# Editing a minibinder against a Neptuniibacter hemerythrin family protein

The target is a hemerythrin family protein from Neptuniibacter.

Target sequence: MTITSELIWQDQQHQTLFQLIDEIKAEQVDLSTFTRLIDYAEHHFSLEELYMQQLNYPDYEAHFQAHNKFRNELLKMLDGHQEYTPELREMLASFLSEWLKRHIFGVDKRLEAYILASERK

Starting binder sequence: MSEIEKLLEAISAFAEENKDTLSKELVKNAFSLEQLAELADGYSLAIFYDPAEVKDEEDVITFNEVDNSLNSSPLAVALMYAYMYVKELRAQ

Computed backbone of the complex, before any changes:
């Protein structure tokens, strides 16, 4: 898998998110698959937000807003009340992967650079 | 009511009526290409929000306020289908 960050913890968490998104495509996907994705996304966002707070990151509000939008959309898309046909699962995985890539190579790159310049890596 | 607000309400009602059968094909056939492009562009702005790339933050705020007030899983799925279809067309 392609490296997403020079910060080992951030890259590992990004890779885990991609893996959880890919598991949505599995024939035997169940509610626990969606719960694990939701819980891990929150874990990942919370750690980034902790770094932003500890370092007084200048773009905190904008980055936090991006996380909130994803939190809200993810919960709506994965509420578990709709039929998850193979087509829907494939489209969801593709969409969520695209969102994550754009987030990683957009706002996360600026946060990565800021953290690397600090002593709190 | 703004044009994007009317369109969001229309796709929301459509998504609720068809929640058990939603597909990319169904959404693509229910709206004009111009409507789908507007939905896809607004959704892209709202979902992929990056202040460095956003020219009009008020449009993002308006889209988010309407989307959140409707607070609907069928709407979120229908918007994803509209976005993915338009993205597919633009890549051809």
């Amino acid at each position: 898998m392609t490296i997403t960050s020079e910060l080992i913890w951030q890259d590992q968490q990004h890779q885990t998110l991609f893996q959880l998104i890919d598991e949505i495509k599995a024939e035997q996907v169940d509610l626990s698959t969606f719960t694990r994705l939701i819980d891990y996304a929150e874990h990942h966002f919370s750690l980034e937000e902790l770094y932003m707070q500890q370092l007084n990151y200048p773009d905190y509000e904008a980055h936090f807003q991006a996380h909130n939008k994803f939190r809200n959309e993810l919960l709506k898309m994965l509420d578990g009340h709709q039929e998850y046909t193979p087509e829907l699962r494939e489209m969801l995985a593709s969409f969520l992967s695209e969102w994550l890539k754009r987030h990683i190579f957009g706002v996360d790159k600026r946060l990565e650079a800021y953290i690397l310049a600090s002593e709190r890596k | 009511m703004s044009e994007i607000e009317k369109l969001l309400e229309a796709i929301s009602a459509f998504a609720e009526e068809n929640k058990d059968t939603l597909s990319k094909e169904l959404v693509k056939n229910a709206f004009s290409l111009e409507q789908l492009a507007e939905l896809a562009d607004g959704y892209s702005l709202a979902i992929f929000y990056d202040p460095a790339e956003v020219k009009d933050e008020e449009d993002v705020i308006t889209f988010n306020e309407v989307d959140n007030s409707l607070n609907s899983s069928p709407l979120a799925v229908a918007l994803m289908y509209a976005y993915m279809y338009v993205k597919e067309l633009r890549a051809q």

All structures and binding effects described here are computed predictions, and none has been measured.

## Y49D+A52L+A76S

Y49D+A52L+A76S is predicted to bind far better than the starting binder. In the binder's loop after helix 3, Y49 rests against target Q65, whereas D49 forms a salt bridge with target R102. Nearby, A52 has no lasting contact, but the longer L52 reaches target D59, A62 and R110. On binder helix 5, A76 only grazes target E73 and K76, while S76 hydrogen-bonds to the first and lies against the second.

The binder also gains a backbone hydrogen bond from A46 to target K69, and its Y43 and V77 meet target E73 and H81, respectively. A complementary charge, a larger nonpolar surface and a well-placed hydroxyl could each contribute, but their shares cannot be separated. This variant becomes the parent sequence.

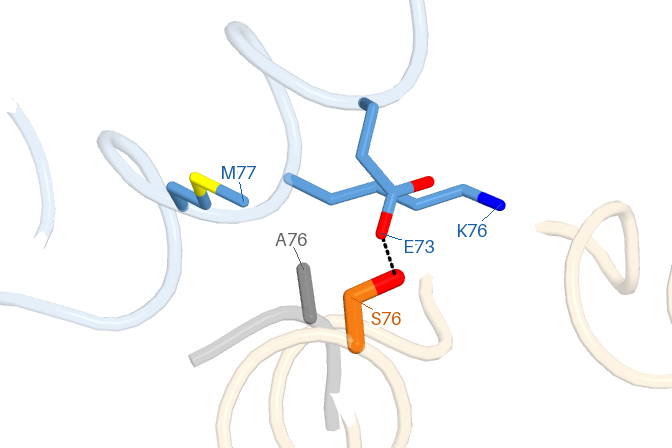
Binder edit A76S beside target E73, K76 and M77, with the old side chain in gray, the new one in orange and target residues in blue. Each close-up shows one of several predicted models, with close polar atoms joined by dashes; the description keeps to bonds found in a majority of the models.

## I47P+D67E+V77A

I47P+D67E+V77A is predicted to be very harmful, and no reliable complex emerges. In the parent sequence, I47 on helix 3 touches target E73 and F95, and its backbone hydrogen-bonds to target W99. Proline lacks an amide hydrogen and may distort this stretch. On binder helix 4, D67E lengthens an acid that pairs with target K76 but also lies near the like-charged target E73. V77A trims a side chain that covers target H81 and M91. The parent sequence stays.

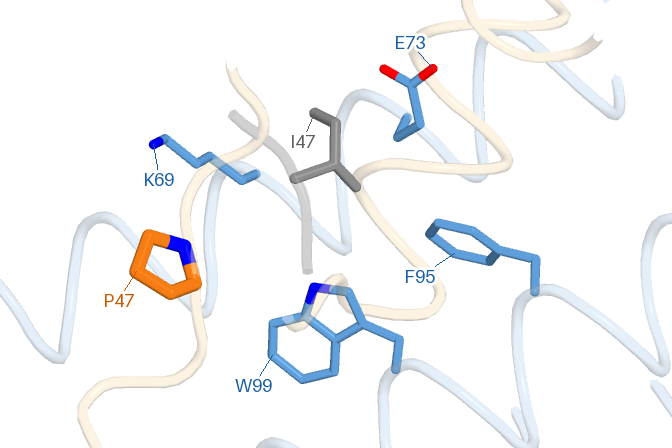
Binder edit I47P, overlaid on the parent's pose, with target K69, E73, F95 and W99.

## I47D+F48Y+D50T+L52V

With I47D+F48Y+D50T+L52V, the binder is predicted to bind far worse, and its placement becomes uncertain. I47D puts a negative charge where isoleucine meets target E73 and F95, which probably suits neither the acid nor the aromatic ring. F48Y adds a hydroxyl to a ring nestled among target F95, E98, W99 and R102. In the binder's loop, D50T removes the charge that pairs with target R110, and L52V shortens the reach toward target D59 and A62. None of these edits is kept.

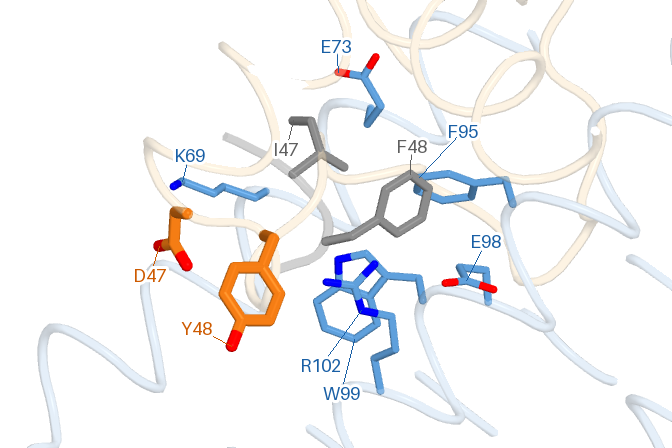
Binder edits F48Y and I47D, overlaid on the parent's pose, with target K69, E73, F95, E98, W99 and R102.

## K24R+F48Y+L52A+V77I

K24R+F48Y+L52A+V77I is predicted to bind worse. Three edits preserve their contacts: R24 on binder helix 2 still pairs with target E90, Y48 has the same neighbors as F48, and I77 still touches target H81 and M91. Binder A52, however, loses target D59 and A62 and only brushes R110.

Elsewhere, binder Y43 and P51 lose their packing against target E73 and A62, respectively, while binder Y83 and K87 settle against target E98. The loss of leucine's surface is the most visible explanation, though it is not tested alone. The parent sequence is retained.

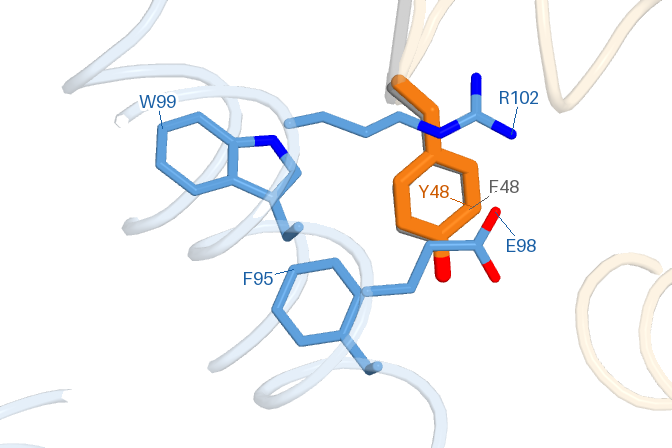
Binder edit F48Y among target F95, E98, W99 and R102.

## Y43D+D50M+D67N+V77I

The combination Y43D+D50M+D67N+V77I is predicted to be very harmful, leaving no dependable pose. Binder Y43 lies against target E73 and hydrogen-bonds to it, so an aspartate there could exchange attraction for repulsion. D50M and D67N remove the charges that pair with target R110 and K76, respectively. V77I kept its contacts in the previous variant, making it a less obvious suspect. The variant is discarded.

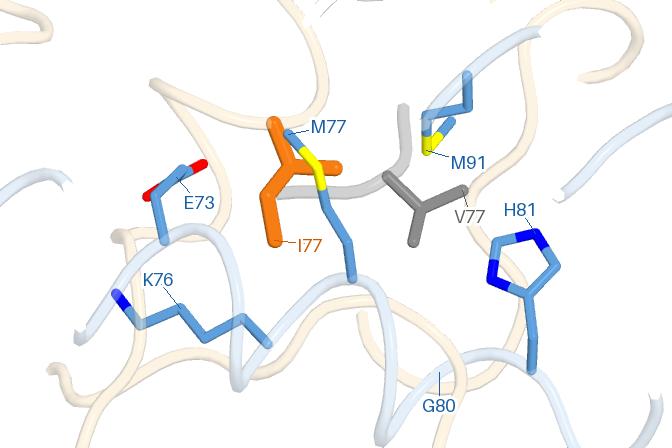
Binder edit V77I, overlaid on the parent's pose, with target E73, K76, M77, G80, H81 and M91.

## P51Y+D67E+N68I+V77Y

P51Y+D67E+N68I+V77Y is predicted to bind far worse, with no trustworthy arrangement of the two chains. Binder P51 sits against target A62 and V107, and binder V77 against target H81 and M91. Tyrosines may be too large for these spots, and losing proline could loosen the loop. D67E again extends the acid near target E73 and K76, while N68I changes a helix 4 residue with no regular target partner. The parent sequence stands.

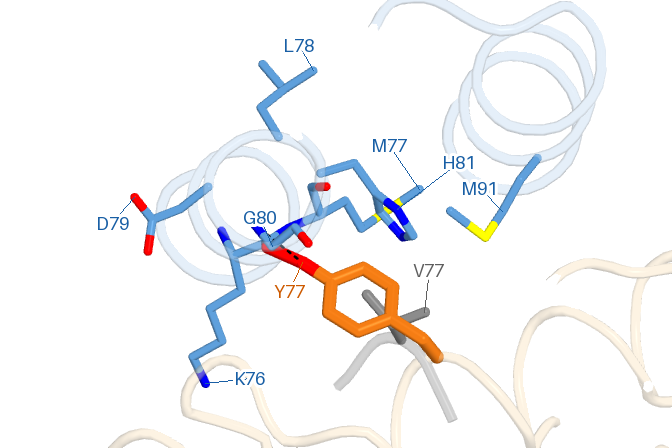
Binder edit V77Y with target K76, M77, G80, H81 and M91 among the surrounding residues.

## I47M+D50Q+K87H

For I47M+D50Q+K87H, predicted binding is far worse, and the complex cannot be modelled with confidence. Methionine keeps binder position 47 nonpolar but replaces a branched shape with a flexible one beside target F95. Glutamine at 50 can hydrogen-bond but cannot form a salt bridge with target R110. On binder helix 5, a shorter, mostly neutral histidine replaces the lysine that pairs with target E98. Losing both charge pairs may explain the result, and the edits are dropped.

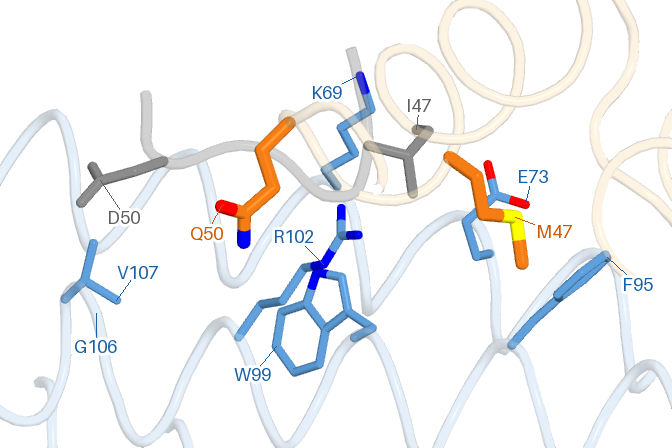
Binder edits I47M and D50Q with target K69, E73, F95, W99, R102, G106 and V107.

## E53Q+N68K+M84F

E53Q+N68K+M84F is predicted to be very harmful and yields no convincing pose. Binder E53 only skims target R110, and binder N68 has no persistent contact, though both edits make the binder more positive. M84, on binder helix 5, fits against target E90, M91 and S94. A rigid phenyl ring may fail to fit where methionine can bend. The parent sequence is unchanged.

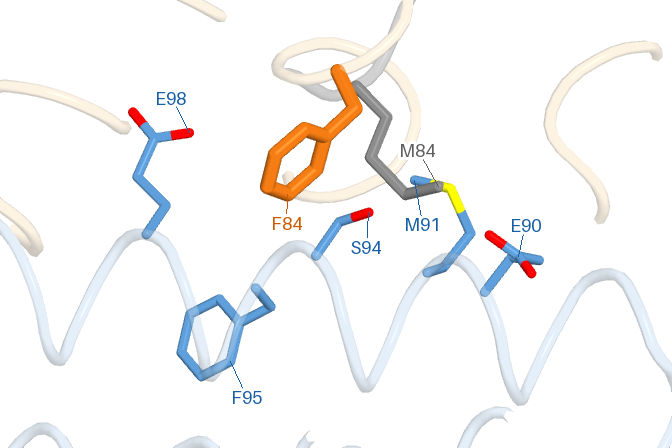
Binder edit M84F facing target E90, M91, S94, F95 and E98.

## K24F+F48Y+D50S+S76K

The variant K24F+F48Y+D50S+S76K is predicted to bind far worse and has no well-defined position on the target. K24F and D50S remove the charges paired with target E90 and R110, respectively. S76K replaces a small hydrogen-bonding group with a long cation, which might attract target E73 but could crowd or repel target K76. F48Y has already appeared with its contacts intact, so the other edits seem likelier causes. Nothing is carried forward.

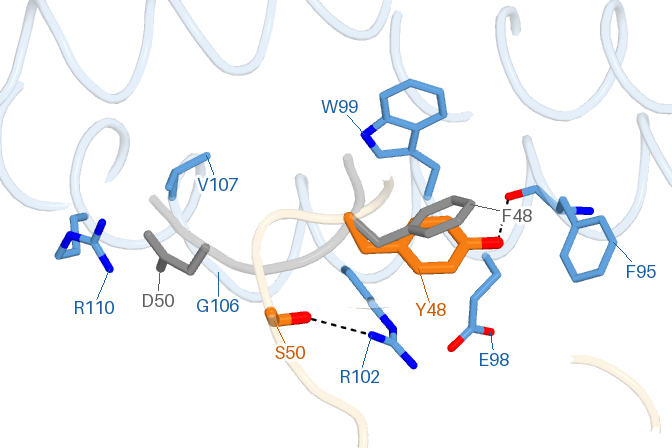
Binder edits F48Y and D50S with target F95, E98, W99, R102, V107 and R110.

## L26A+S44T+E57D+I61K

L26A+S44T+E57D+I61K is predicted to bind better. Binder positions 26 (helix 2), 57 (loop) and 61 (helix 4) have no sustained target contact before or after. On helix 3, S44 hydrogen-bonds to target R102, whereas T44 hardly reaches it.

Elsewhere, binder P51 gains contact with target A66 and binder N64 hydrogen-bonds to target K69, while binder Y83 loses its hydrogen bond to target E98. The edited residues' own contacts do not explain the gain, which may reflect a small adjustment in how the binder sits. All four edits enter the new parent sequence.

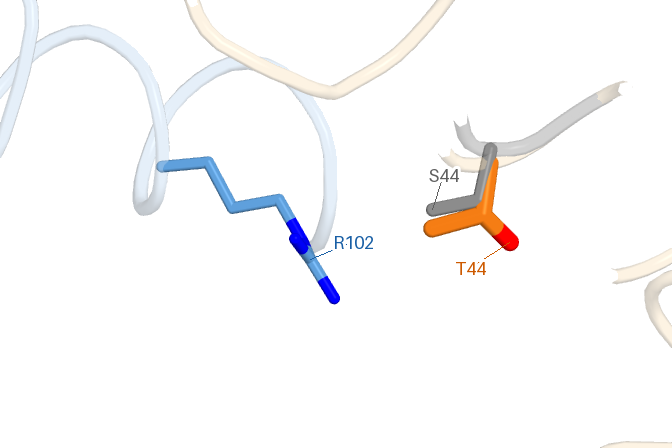
Binder edit S44T next to target R102.

## E17K+S76A+Y83F

E17K+S76A+Y83F is predicted to be very harmful, and the binder shifts on the target. Position 17 on binder helix 1 makes no stable contact with either charge. Binder S76 hydrogen-bonds to target E73 and K76, but A76 has no hydroxyl and loses touch with both. Binder Y83 only grazes target S94 and E98, and F83 has no lasting contact.

In the shifted pose, binder K24 loses its salt bridge to target E90, and binder D50 its packing on target V107. Binder Y43 gives up its hydrogen bond to target E73 and meets F95. This suggests that the serine helps hold the binder in register, although the other edits may contribute. The parent sequence is kept.

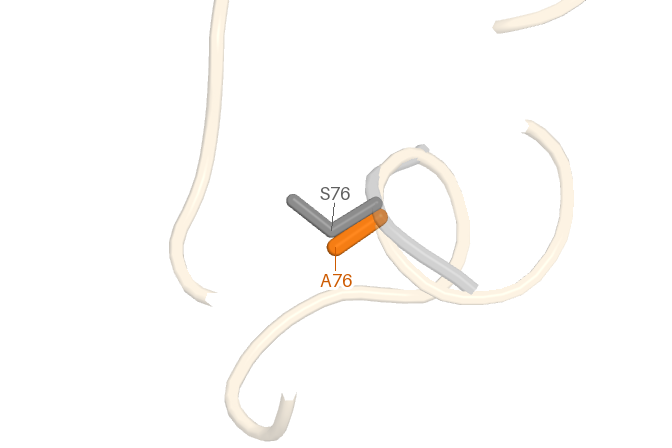
Binder edit S76A, with the old binder overlaid on the new pose and no target residue near enough to draw.

## F48V+P51K+K87Y

With F48V+P51K+K87Y, predicted binding is far worse and no credible complex forms. Valine is probably too small to replace binder F48 among target F95, E98, W99 and R102. P51K puts a flexible, charged residue against the small nonpolar target residues A62 and A66. K87Y gives up the salt bridge to target E98. The variant is set aside.

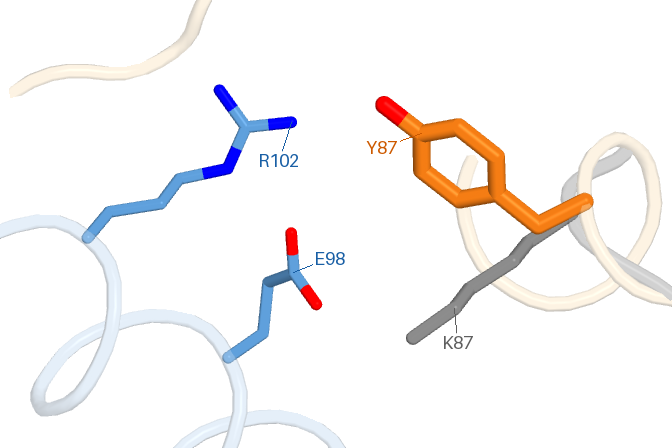
Binder edit K87Y, overlaid on the parent's pose, with target E98 and R102.

## I47Y+V77Q+K87Y

I47Y+V77Q+K87Y is predicted to bind far worse, again without a reliable pose. A bulky ring at binder position 47 could crowd target E73 and disturb the backbone hydrogen bond to target W99. V77Q places a longer, polar side chain against target H81, and K87Y once more removes the positive partner of target E98. The parent sequence remains in place.

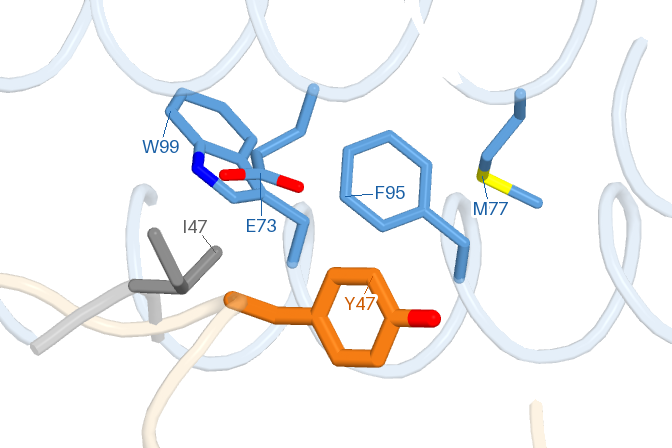
Binder edit I47Y with target E73, M77, F95 and W99.

## A26L+D49Y+S76A

A26L+D49Y+S76A is predicted to be very harmful, and the binding mode becomes unclear. All three edits restore starting residues. Binder position 26 has no regular target contact in the parent sequence, but D49Y removes the salt bridge to target R102, and S76A the hydrogen bonds to target E73 and K76. Since L52 is still present, the leucine appears insufficient to hold this version of the binder in place. The reversions are not adopted.

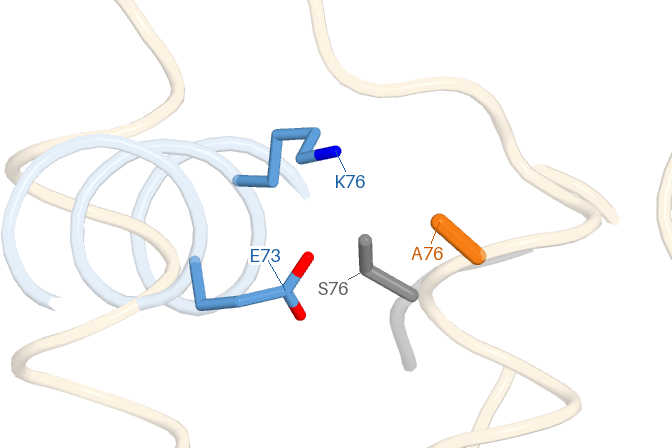
Binder edit S76A, overlaid on the parent's pose, with target E73 and K76.

## D50T+L52Y+N64L+S73L

The edits D50T+L52Y+N64L+S73L are together predicted to be very harmful, with no secure placement of the binder. D50T removes the acid facing target R110, and L52Y enlarges its neighbor beside target D59 and A62. On binder helix 4, leucine cannot reproduce the hydrogen bond from N64 to target K69. Binder S73, on helix 5, hydrogen-bonds to the target backbone at K76 and G80, a close approach that probably leaves little room for leucine. The parent sequence carries on.

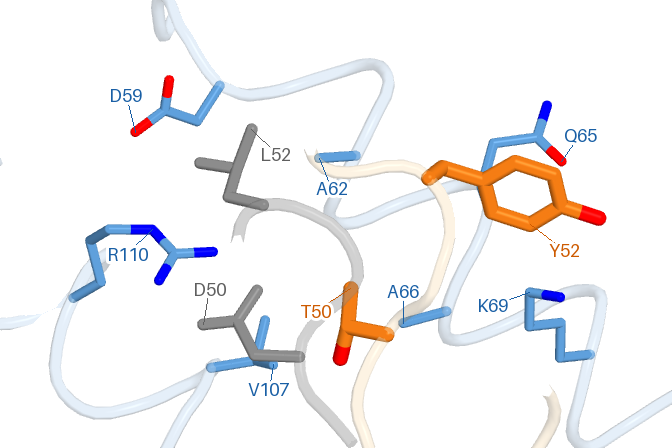
Binder edits L52Y and D50T, overlaid on the parent's pose, with target D59, A62, A66, V107 and R110 among the residues drawn.

## A46G+D50E+S73T

A46G+D50E+S73T is predicted to bind far worse, and its pose is unresolved despite the conservative chemistry. Glycine may loosen binder helix 3 where the A46 backbone hydrogen-bonds to target K69. Binder E50 keeps the charge but may be too long to sit on target V107 while pairing with R110. Binder T73 keeps the hydroxyl but adds a methyl group close to the target backbone. These edits are left behind.

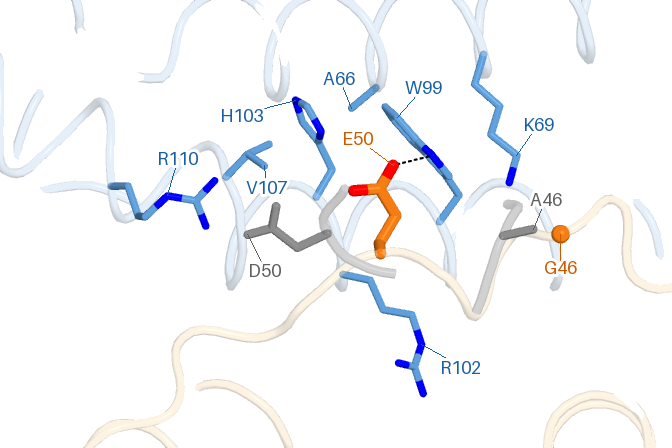
Binder edits D50E and A46G with target A66, K69, W99, R102, H103, V107 and R110.

## Y43K+D50L+Y81L

Y43K+D50L+Y81L is predicted to be very harmful, and no confident model of the complex results. Lysine at binder position 43 could in principle pair with target E73, but it lacks tyrosine's rigid shape. D50L removes the salt bridge to target R110, and Y81L shrinks the helix 5 side chain resting on target M91. Any benefit from the new charge is not enough, and the parent sequence is retained.

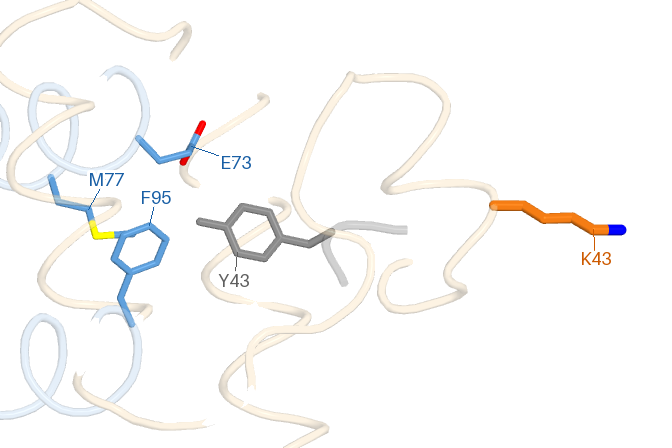
Binder edit Y43K, overlaid on the parent's pose, with target E73, M77 and F95.

## The final design

The best design carries Y49D+A52L+A76S together with L26A+S44T+E57D+I61K. It is predicted to bind far better than the starting binder, and its interface is modelled with confidence.

Final binder sequence: MSEIEKLLEAISAFAEENKDTLSKEAVKNAFSLEQLAELADGYTLAIFDDPLEVKDDEDVKTFNEVDNSLNSSPLSVALMYAYMYVKELRAQ

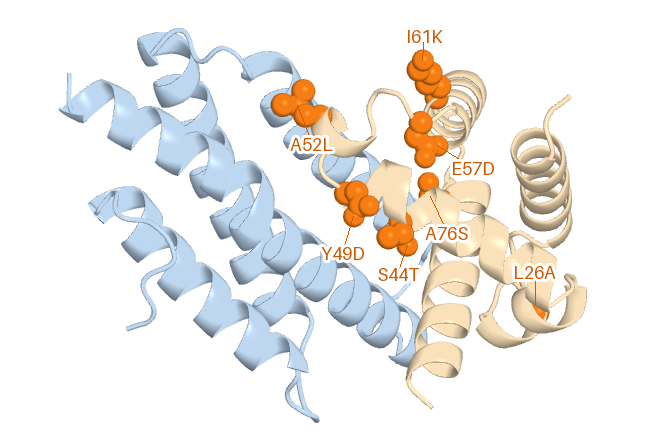
The final complex, with the target in pale blue, the binder in pale orange and side chains that differ from the start as orange spheres.

## What the predictions favor for this target

Because every variant combines edits, these preferences are inferences. The predictions favor a closely fitted nonpolar center: binder I47 with its backbone bonded to target W99, F48 against target F95 and W99, and V77, M80, Y81 and M84 over the surface around target M77, H81, M91 and F95. Binder M80 is never edited, so its support comes from contacts alone.

In the binder's loop, they favor aspartates at 49 and 50 for target R102 and R110, followed by proline and leucine around target A62. Every variant that replaces D50 fares far worse, even with glutamate. Other charge pairs link binder K24, D67 and K87 to target E90, K76 and E98, respectively. Small serines at binder positions 73 and 76, along with Y43 and N64, supply hydrogen bonds to the target helix bearing K69, E73 and K76.

The predictions argue against breaking these charge pairs, adding acids near target E73, trimming binder F48 or L52, and forcing bulky side chains into close contacts.